Scientist: One arginine on the target's helical face sits among three aromatic side chains of an antibody Fv. The target is tubulin-specific chaperone A from Hymenochaetaceae.

Its sequence is: MSDDKTIIRQLKIKTGVVKRLTKENGLYKKEIETLQKSADSLEAQGAEGADVRNAQNLVKETVRVLDDTLTRLKDAVGDLQDYVVSVESKENIAKDESLAAAKTALEEAGLVVGSEA

The starting Fv is: VH: QVQLVQSGAEVKKPGSSVKVSCKASGGTLSNYIVGWVRQAPGQGLEWVGSVFQLLGRINYARKFQGRVTITADKSSNIAYMELTSLRFEDTAVYYCARGGSYYVGGSPVPFLGPLAVWGQGTTVTVSS VL: QSALTQPPSASGSPGQSVTISCTGTYNDFGDDDYTSWYQQHAGKVPKLMIFEGVPWSSGVPDRFSGSKSGNTASLTVSGLQAEDEADYYCSSYSLSRSIWVFGGGTKLTVL

Structure prediction before any mutation:
């Protein structure tokens, strides 16, 4: 009984990490597109060198954040997947909504991880 | 283990400016959102603005737009909030707060949204 | 942006459960919005207790829990203890806009 509450709590935490990293990965991809268009526009219009460099640096930093977020998403997916395997056969866990939510989050994150080369 | 230490209390006259600093030790600010939240005497928490240095994002609450400037210095690990044209109503404790992280495989995962680490607060008193 | 509405006060006796509500608009608690709860004892700095429905850290007692349904977030404190007497603030963070909104706060009294 108390082990079941601890397992459910861990499923919720690990699922939340995967879900938030999946959402933030999408955010950073969209932000890179916006920042790259802005940097290209400034350069094409002959803006001051410092302004162009600042815009280009923002793109570089956001690409680094995206790469880091994807790496952490892969790690979080592995961590959640391993935990699901370890607990999914337990009777009270198998019927709990937190297990279903974990499996849904893994599926959605798998689409993101699988689409990145 | 991360600690935020803010600059000391200030007494200011109406119409002047104040600049509050927030220095991190035991961790960095640059990969996290740093938020500024104030609390007037006997009142609730009010978001003033934030900086996410990694993305170059700075946001201000509408109420403070035009009077607040939030900056951060990567090399010194210090964030700043400057509030100008001070009014009596700006008398408050000003907090800096940093986003939090969870650990996965021994590595911190920074989260957007939670203000997990708080400075001790800086009392700003505006009086004539 | 809209303020989050909390009852100004709540109370309970030791051992009881108390639920504090936090009501916004559907724009405050959508899919891209993160909910937090902060505890502030008199004269102290705020402490993050609940992020997205679960205790933030092992330093937050398991008797604190959060939930969100529609336009309302809730903080539940079960097994109420004297040290739970404090002010409690909800907040919503908009991921897409990068802005915070705080509730007005609820003073929880332990009778």
């Amino acid at each position: 009984m108390s082990d079941d509450k601890t397992i459910i709590r861990q499923l919720k935490i690990k699922t939340g990490v995967v879900k938030r990293l999946t959402k933030e990965n999408g955010l950073y991809k969209k932000e890179i597109e916006t920042l790259q268009k802005s940097a290209d526009s400034l350069e094409a219009q002959g803006a001051e060198g410092a302004d162009v460099r600042n815009a280009q640096n923002l793109v570089k930093e956001t690409v680094r954040v995206l790469d880091d977020t994807l790496t952490r998403l892969k790690d979080a997916v592995g961590d959640l997947q391993d935990y699901v395997v370890s607990v999914e056969s337990k009777e009270n866990i198998a019927k709990d909504e937190s297990l279903a939510a974990a499996k849904t989050a893994l599926e959605e994150a798998g689409l993101v991880v699988g689409s990145e080369a | 283990q991360v600690q935020l230490v803010q600059s000391g209390a200030e007494v200011k006259k109406p119409g002047s400016s104040v600049k509050v600093s927030c220095k991190a030790s035991g961790g960095t600010l640059s990969n996290y959102i740093v938020g500024w939240v104030r609390q007037a005497p006997g009142q609730g928490l009010e978001w003033v603005g934030s900086v996410f240095q990694l993305l170059g994002r700075i946001n201000y609450a509408r109420k403070f737009q035009g009077r607040v400037t939030i900056t951060a210095d990567k090399s010194s690990n210090i964030a700043y909030m400057e509030l100008t044209s001070l009014r009596f109503e700006d008398t408050a404790v000003y907090y800096c707060a940093r986003g939090g992280s969870y650990y996965v495989g021994g590595s911190p995962v920074p989260f957007l949204g939670p203000l997990a680490v708080w400075g001790q607060g800086t009392t700003v008193t505006v009086s004539s | 942006q809209s303020a989050l509405t909390q009852p100004p006060s709540a109370s309970g006796s030791p051992g009881q459960s108390v639920t504090i509500s936090c009501t916004g608009t559907y724009n405050d608690f959508g899919d891209d919005d993160y909910t937090s709860w902060y505890q502030q004892h008199a004269g102290k700095v705020p402490k993050l207790m609940i992020f997205e429905g679960v205790p933030w850290s092992s330093g937050v007692p398991d008797r604190f829990s959060g939930s969100k349904s529609g336009n309302t977030a809730s903080l539940t404190v079960s097994g109420l203890q004297a040290e739970d007497e404090a002010d409690y603030y909800c907040s919503s963070y908009s991921l897409s806009r990068s802005i915070w909104v705080f509730g007005g706060g609820t003073k929880l009294t332990v009778l």

Which arginine is it?

Colleague: R20, flanked by HC F111, LC Y34 and LC F51. HC and LC mark the antibody's heavy and light chains, each numbered sequentially, and unprefixed residues are the target's. All structures and outcomes here are computed rather than measured, with each swap's effect inferred from how a model rates the interface.

Scientist: Take LC S57R. The serine, in CDR-L2, only grazes R9. What happens?

Colleague: The swap is predicted to be neutral, so the starting design remains the incumbent, our best so far. The arginine makes a backbone hydrogen bond with R9, but bringing two positive charges together may cancel any benefit.

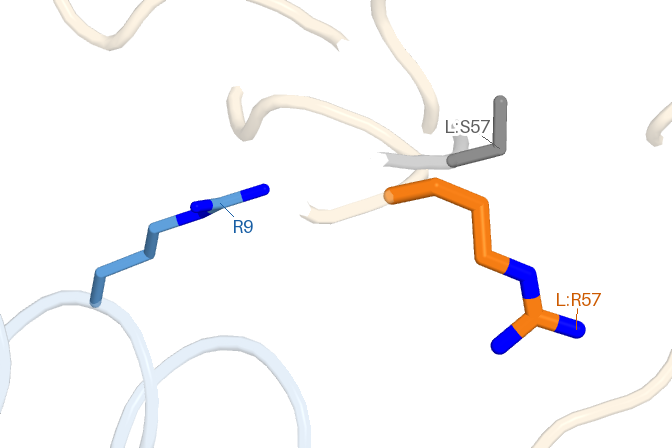
LC S57R beside R9, with the old side chain gray, the new one orange and the target's residues blue. In every panel, a dashed line is a polar contact in that particular model; the text follows the consensus of the predictions, so the two can differ.

Scientist: What about LC E52R/L95Q? The CDR-L2 glutamate brushes R20, and the CDR-L3 leucine rests against K23 and L27.

Colleague: That design underperforms badly in silico. The model cannot place it with confidence, so there are no new contacts to read. Charge reversal near R20 and loss of a hydrophobic contact are both plausible causes.

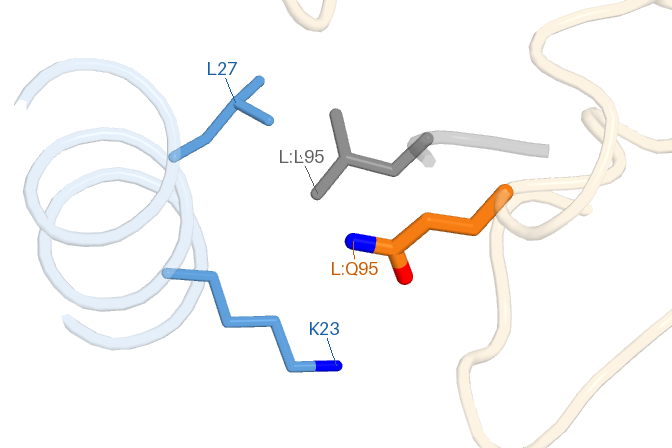
LC L95Q with K23 and L27, the variant overlaid on the earlier design's pose.

Scientist: And LC Y34H/P55E? The CDR-L1 tyrosine lies against R20, the CDR-L2 proline against R9.

Colleague: The modelled interaction gets weaker. The histidine finds no stable contact and the glutamate only skims R9. A salt bridge appears between LC D62 and K5, but apparently does not make up for two lost packing contacts.

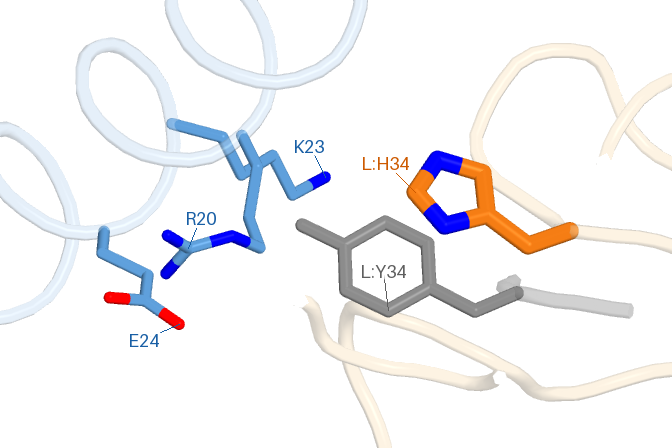
LC Y34H near R20, K23 and E24.

Scientist: In CDR-H3, HC Y102 touches I13 and V17, while HC V109 touches L21 and R72. How does HC Y102E/V109H fare?

Colleague: It is predicted to strengthen binding and becomes the incumbent. The glutamate forms a salt bridge with R20. The histidine keeps the valine's contacts and adds a hydrogen bond to D68, and LC Y34 gains one to E24. Both new side chains seem to complement nearby charges, though their contributions cannot be separated.

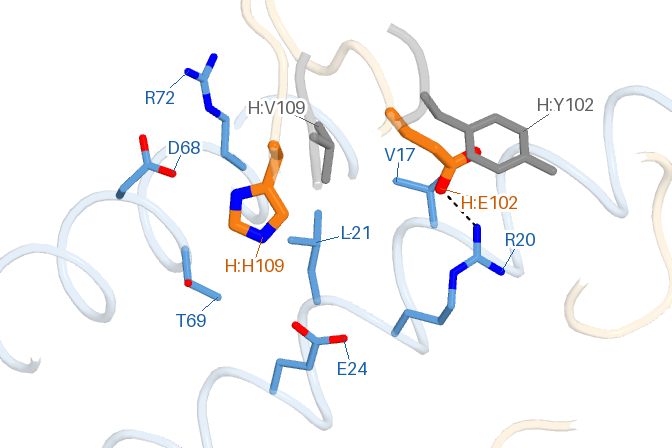
HC Y102E/V109H among V17, R20, L21, E24, D68, T69 and R72.

Scientist: On that background, consider HC L55I. This CDR-H2 leucine leans on T62.

Colleague: It outperforms the incumbent in silico and takes its place. Isoleucine still meets T62, and HC F52 now settles against Y28, although HC R57 loses its salt bridge with E31. Branching closer to the backbone may seat the loop better while keeping the position hydrophobic.

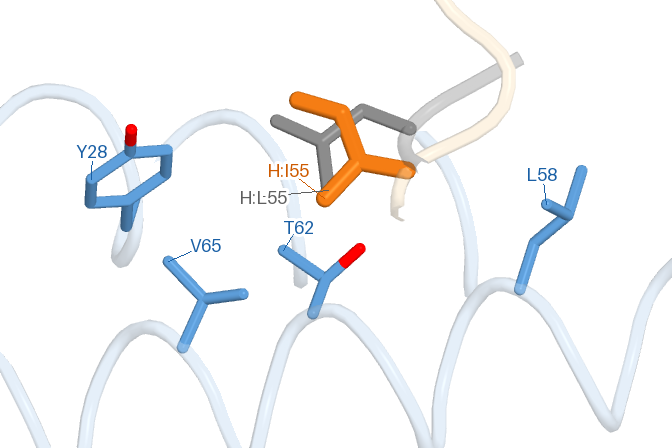
HC L55I with Y28, L58, T62 and V65.

Scientist: What does HC L54R/Y34D do, if I specify that only the first swap is on HC and the second is LC Y34D? The CDR-H2 leucine contacts E61 and V65, and the tyrosine has R20 and its bond to E24.

Colleague: Predicted binding weakens. The arginine keeps V65 and forms salt bridges with E61 and D68, but sits near the positive R64. The aspartate pairs with K23 in place of the tyrosine's partners, and HC H109 loses its bond to D68. The new ion pairs seem not to cover those losses, though this design alone cannot assign blame.

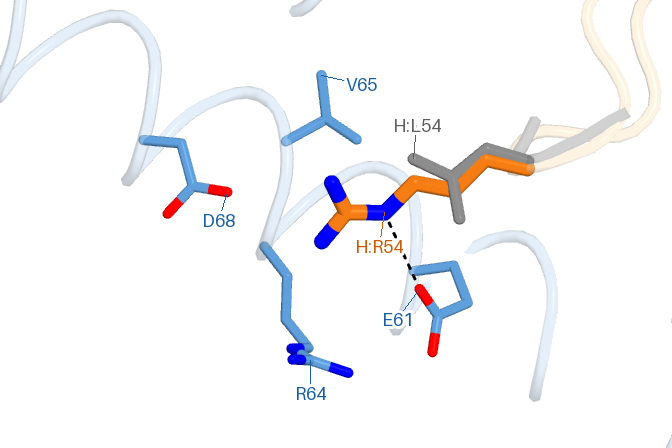
HC L54R amid E61, R64, V65 and D68.

Scientist: Staying in CDR-H2, how about HC I55N/R57P? The isoleucine sits on T62, and the arginine is now only in slight contact with L27 and E31.

Colleague: The pair is predicted to be strongly deleterious. The pose shifts, and both new residues merely graze the target. HC F52 leaves Y28, HC L54 leaves V65 and HC V104 no longer lies against R72. A polar residue at a packing position, a backbone-constraining proline, or both could be unseating the loop.

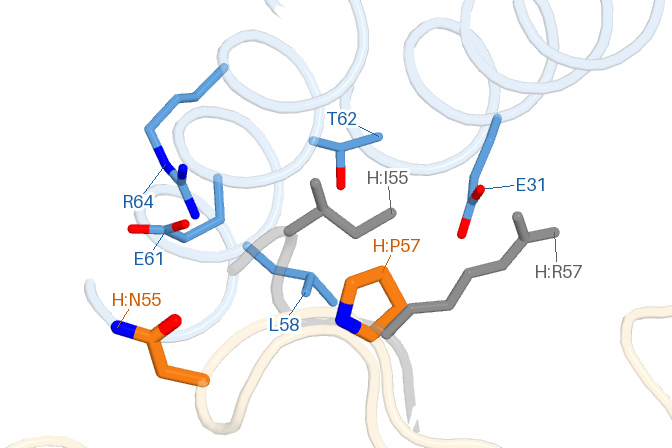
HC I55N/R57P with E31, L58, E61, T62 and R64, the old binder overlaid on the new pose.

Scientist: Suppose LC Y34D comes alone, replacing the tyrosine that touches R20 and bonds to E24.

Colleague: The modelled interaction gets much weaker. Aspartate again pairs with K23, but it gives up both tyrosine contacts and probably puts negative charge uncomfortably near E24. Since the design that also carries HC L54R suffers less, that arginine may be offsetting some of the damage.

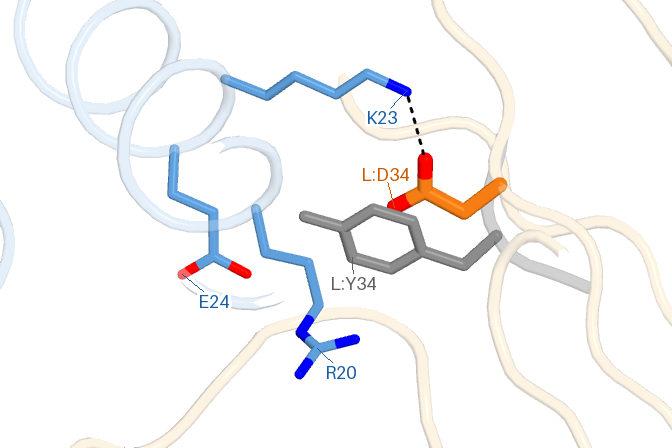
LC Y34D with R20, K23 and E24.

Scientist: What of HC R57I with LC V54I? The arginine brushes L27 and E31, and the CDR-L2 valine has no consistent partner.

Colleague: This design underperforms in silico. LC I54 reaches I13, HC I57 just grazes E31, and HC I55 picks up Y28. The contacts do not explain the decline.

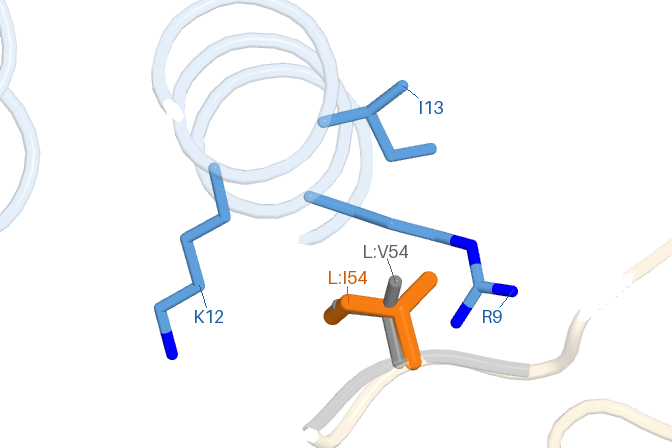
LC V54I near R9, K12 and I13.

Scientist: Back in CDR-H3, HC V104 nestles against L21, R72 and A76, with a backbone hydrogen bond to R72. HC F111 covers R20 and L21. What follows from HC V104D/F111I?

Colleague: It is predicted to weaken binding. The aspartate holds no lasting contact, and the isoleucine keeps only R20. HC L112 also loses its backbone bond to E24. The patch around L21 probably suits hydrophobic bulk better than a carboxylate or a smaller side chain, but either swap could be responsible.

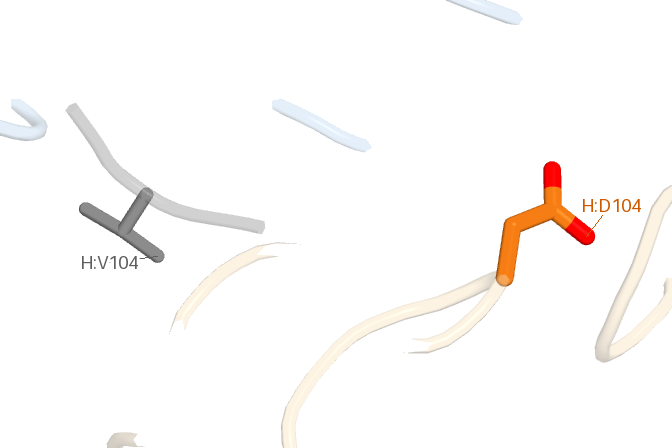
HC V104D, with the old binder overlaid on the new pose and no target residue close enough to be drawn.

Scientist: Neither HC P114 in CDR-H3 nor LC D33 in CDR-L1 touches the target reliably. What about HC P114D with LC D33N?

Colleague: The predicted effect is neutral, and the incumbent stays. The new aspartate makes a salt bridge with R20, while the asparagine skims K23. R20 already has HC E102 as a partner, so another acid may add little. Contacts around R72 and L21 also reshuffle, with both gains and losses.

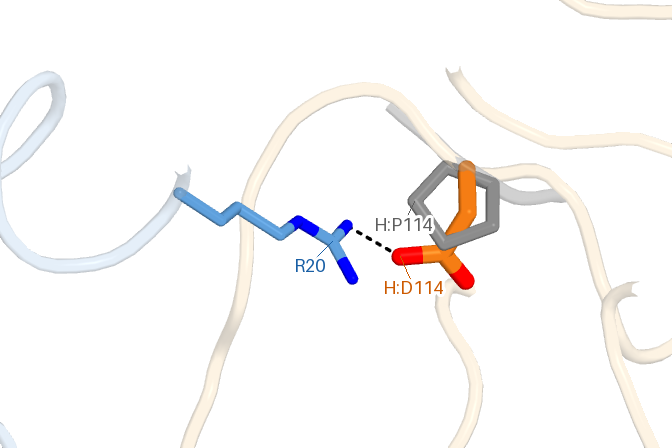
HC P114D beside R20.

Scientist: HC L112, in CDR-H3, lies against E24 and makes a backbone hydrogen bond with it. LC Y34 also bonds to E24 and flanks R20. How does HC L112H with LC Y34W do?

Colleague: It underperforms by a wide margin in silico. The histidine hardly reaches E24, and tryptophan keeps R20 but lacks the tyrosine's hydrogen bond. HC H109 gains a bond to E24, yet HC F111 loses L21 and LC D31 loses its backbone bond to K23. Disturbing two partners of E24 at once likely spoils the local fit.

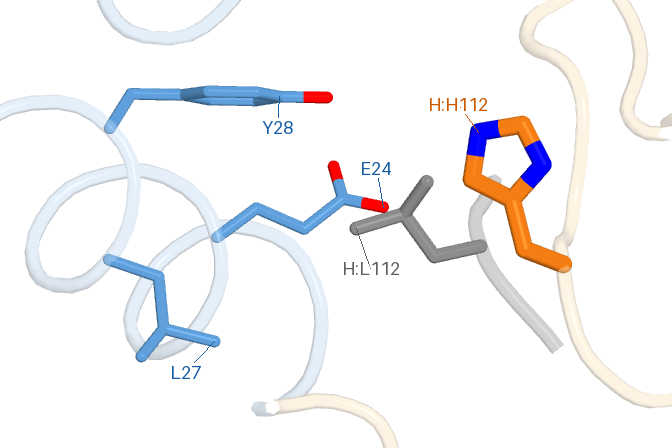
HC L112H with E24, L27 and Y28.

Scientist: And HC L112I alone, replacing that same leucine at E24?

Colleague: Predicted binding weakens sharply. The backbone bond survives, but the packing against E24 goes, as does the bond from HC H109 to D68. Neither isoleucine nor histidine reproduces the leucine's packing, which suggests that shape matters here and hydrophobicity is not enough.

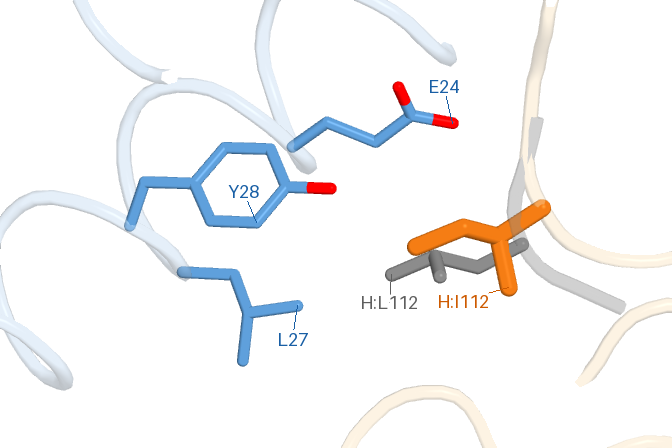
HC L112I with E24, L27 and Y28.

Scientist: Consider HC E102K/F111Y. The glutamate pairs with R20, and the phenylalanine rests on R20 and L21.

Colleague: The modelled interaction becomes far weaker. The pose shifts and the lysine has no stable partner. The tyrosine moves over to V65, D68 and R72, with hydrogen bonds to D68 and E24, while HC V104 and HC H109 lose packing contacts. Repulsion between lysine and R20 is a likely contributor, though the added hydroxyl may also displace the loop.

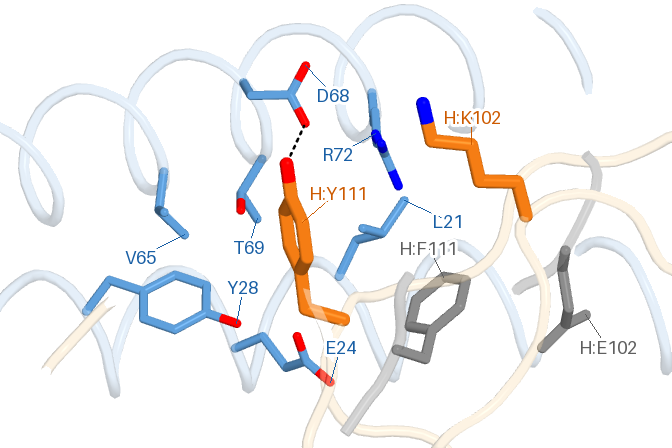
HC E102K/F111Y with L21, E24, Y28, V65, D68, T69 and R72.

Scientist: What about HC S107G with LC S96A? The CDR-H3 serine hydrogen-bonds to R72, and the CDR-L3 serine brushes L27.

Colleague: In silico it is level with the incumbent, which stays. Glycine only grazes R72 and alanine has no regular contact, while HC V104 gains V17 and HC H109 gains T69. Either the serines contribute little, or the new packing compensates.

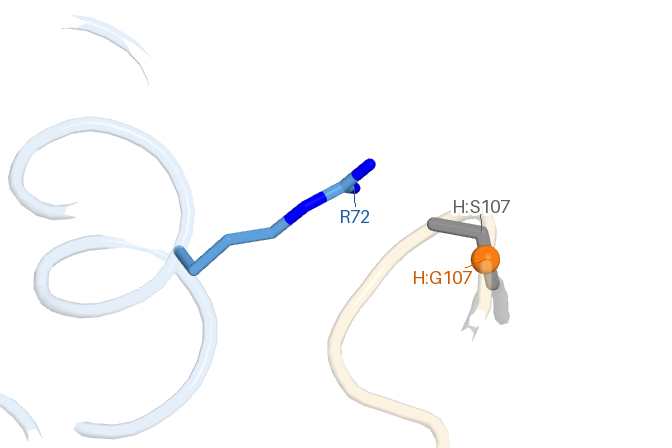
HC S107G beside R72.

Scientist: Which design is best overall?

Colleague: The one carrying HC L55I/Y102E/V109H, with the light chain unchanged. It greatly outperforms the start in silico, although its predicted interface is only moderately confident.

Its sequence is: VH: QVQLVQSGAEVKKPGSSVKVSCKASGGTLSNYIVGWVRQAPGQGLEWVGSVFQLIGRINYARKFQGRVTITADKSSNIAYMELTSLRFEDTAVYYCARGGSEYVGGSPHPFLGPLAVWGQGTTVTVSS VL: QSALTQPPSASGSPGQSVTISCTGTYNDFGDDDYTSWYQQHAGKVPKLMIFEGVPWSSGVPDRFSGSKSGNTASLTVSGLQAEDEADYYCSSYSLSRSIWVFGGGTKLTVL

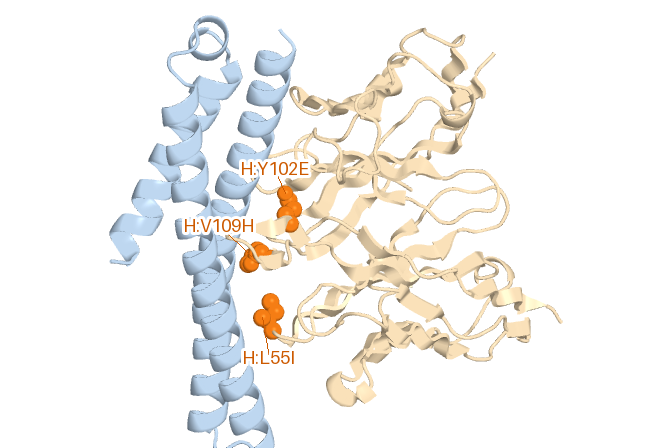
The whole final complex, with the target pale blue, the binder pale orange and the side chains that differ from the start as orange spheres.

Scientist: So what does this target want from a binder?

Colleague: The predictions favor a CDR-H3 that combines charge matching with close packing. That means an acid at HC 102 for R20, a histidine at HC 109 reaching D68, and hydrophobic HC V104 and HC F111 around L21, though those positions change only in pairs. The clearest single-swap evidence supports leucine at HC 112 against E24, isoleucine at HC 55 against T62, and tyrosine at LC 34 between R20 and E24. More tentatively, HC L54, LC P55 and LC L95 are worth keeping as nonpolar contacts.

The predictions disfavor designs that put positive charge near R20, make packing positions polar or reshape the partners of E24. An extra salt bridge is no guarantee of stronger predicted binding, especially when it costs a side chain that already fits.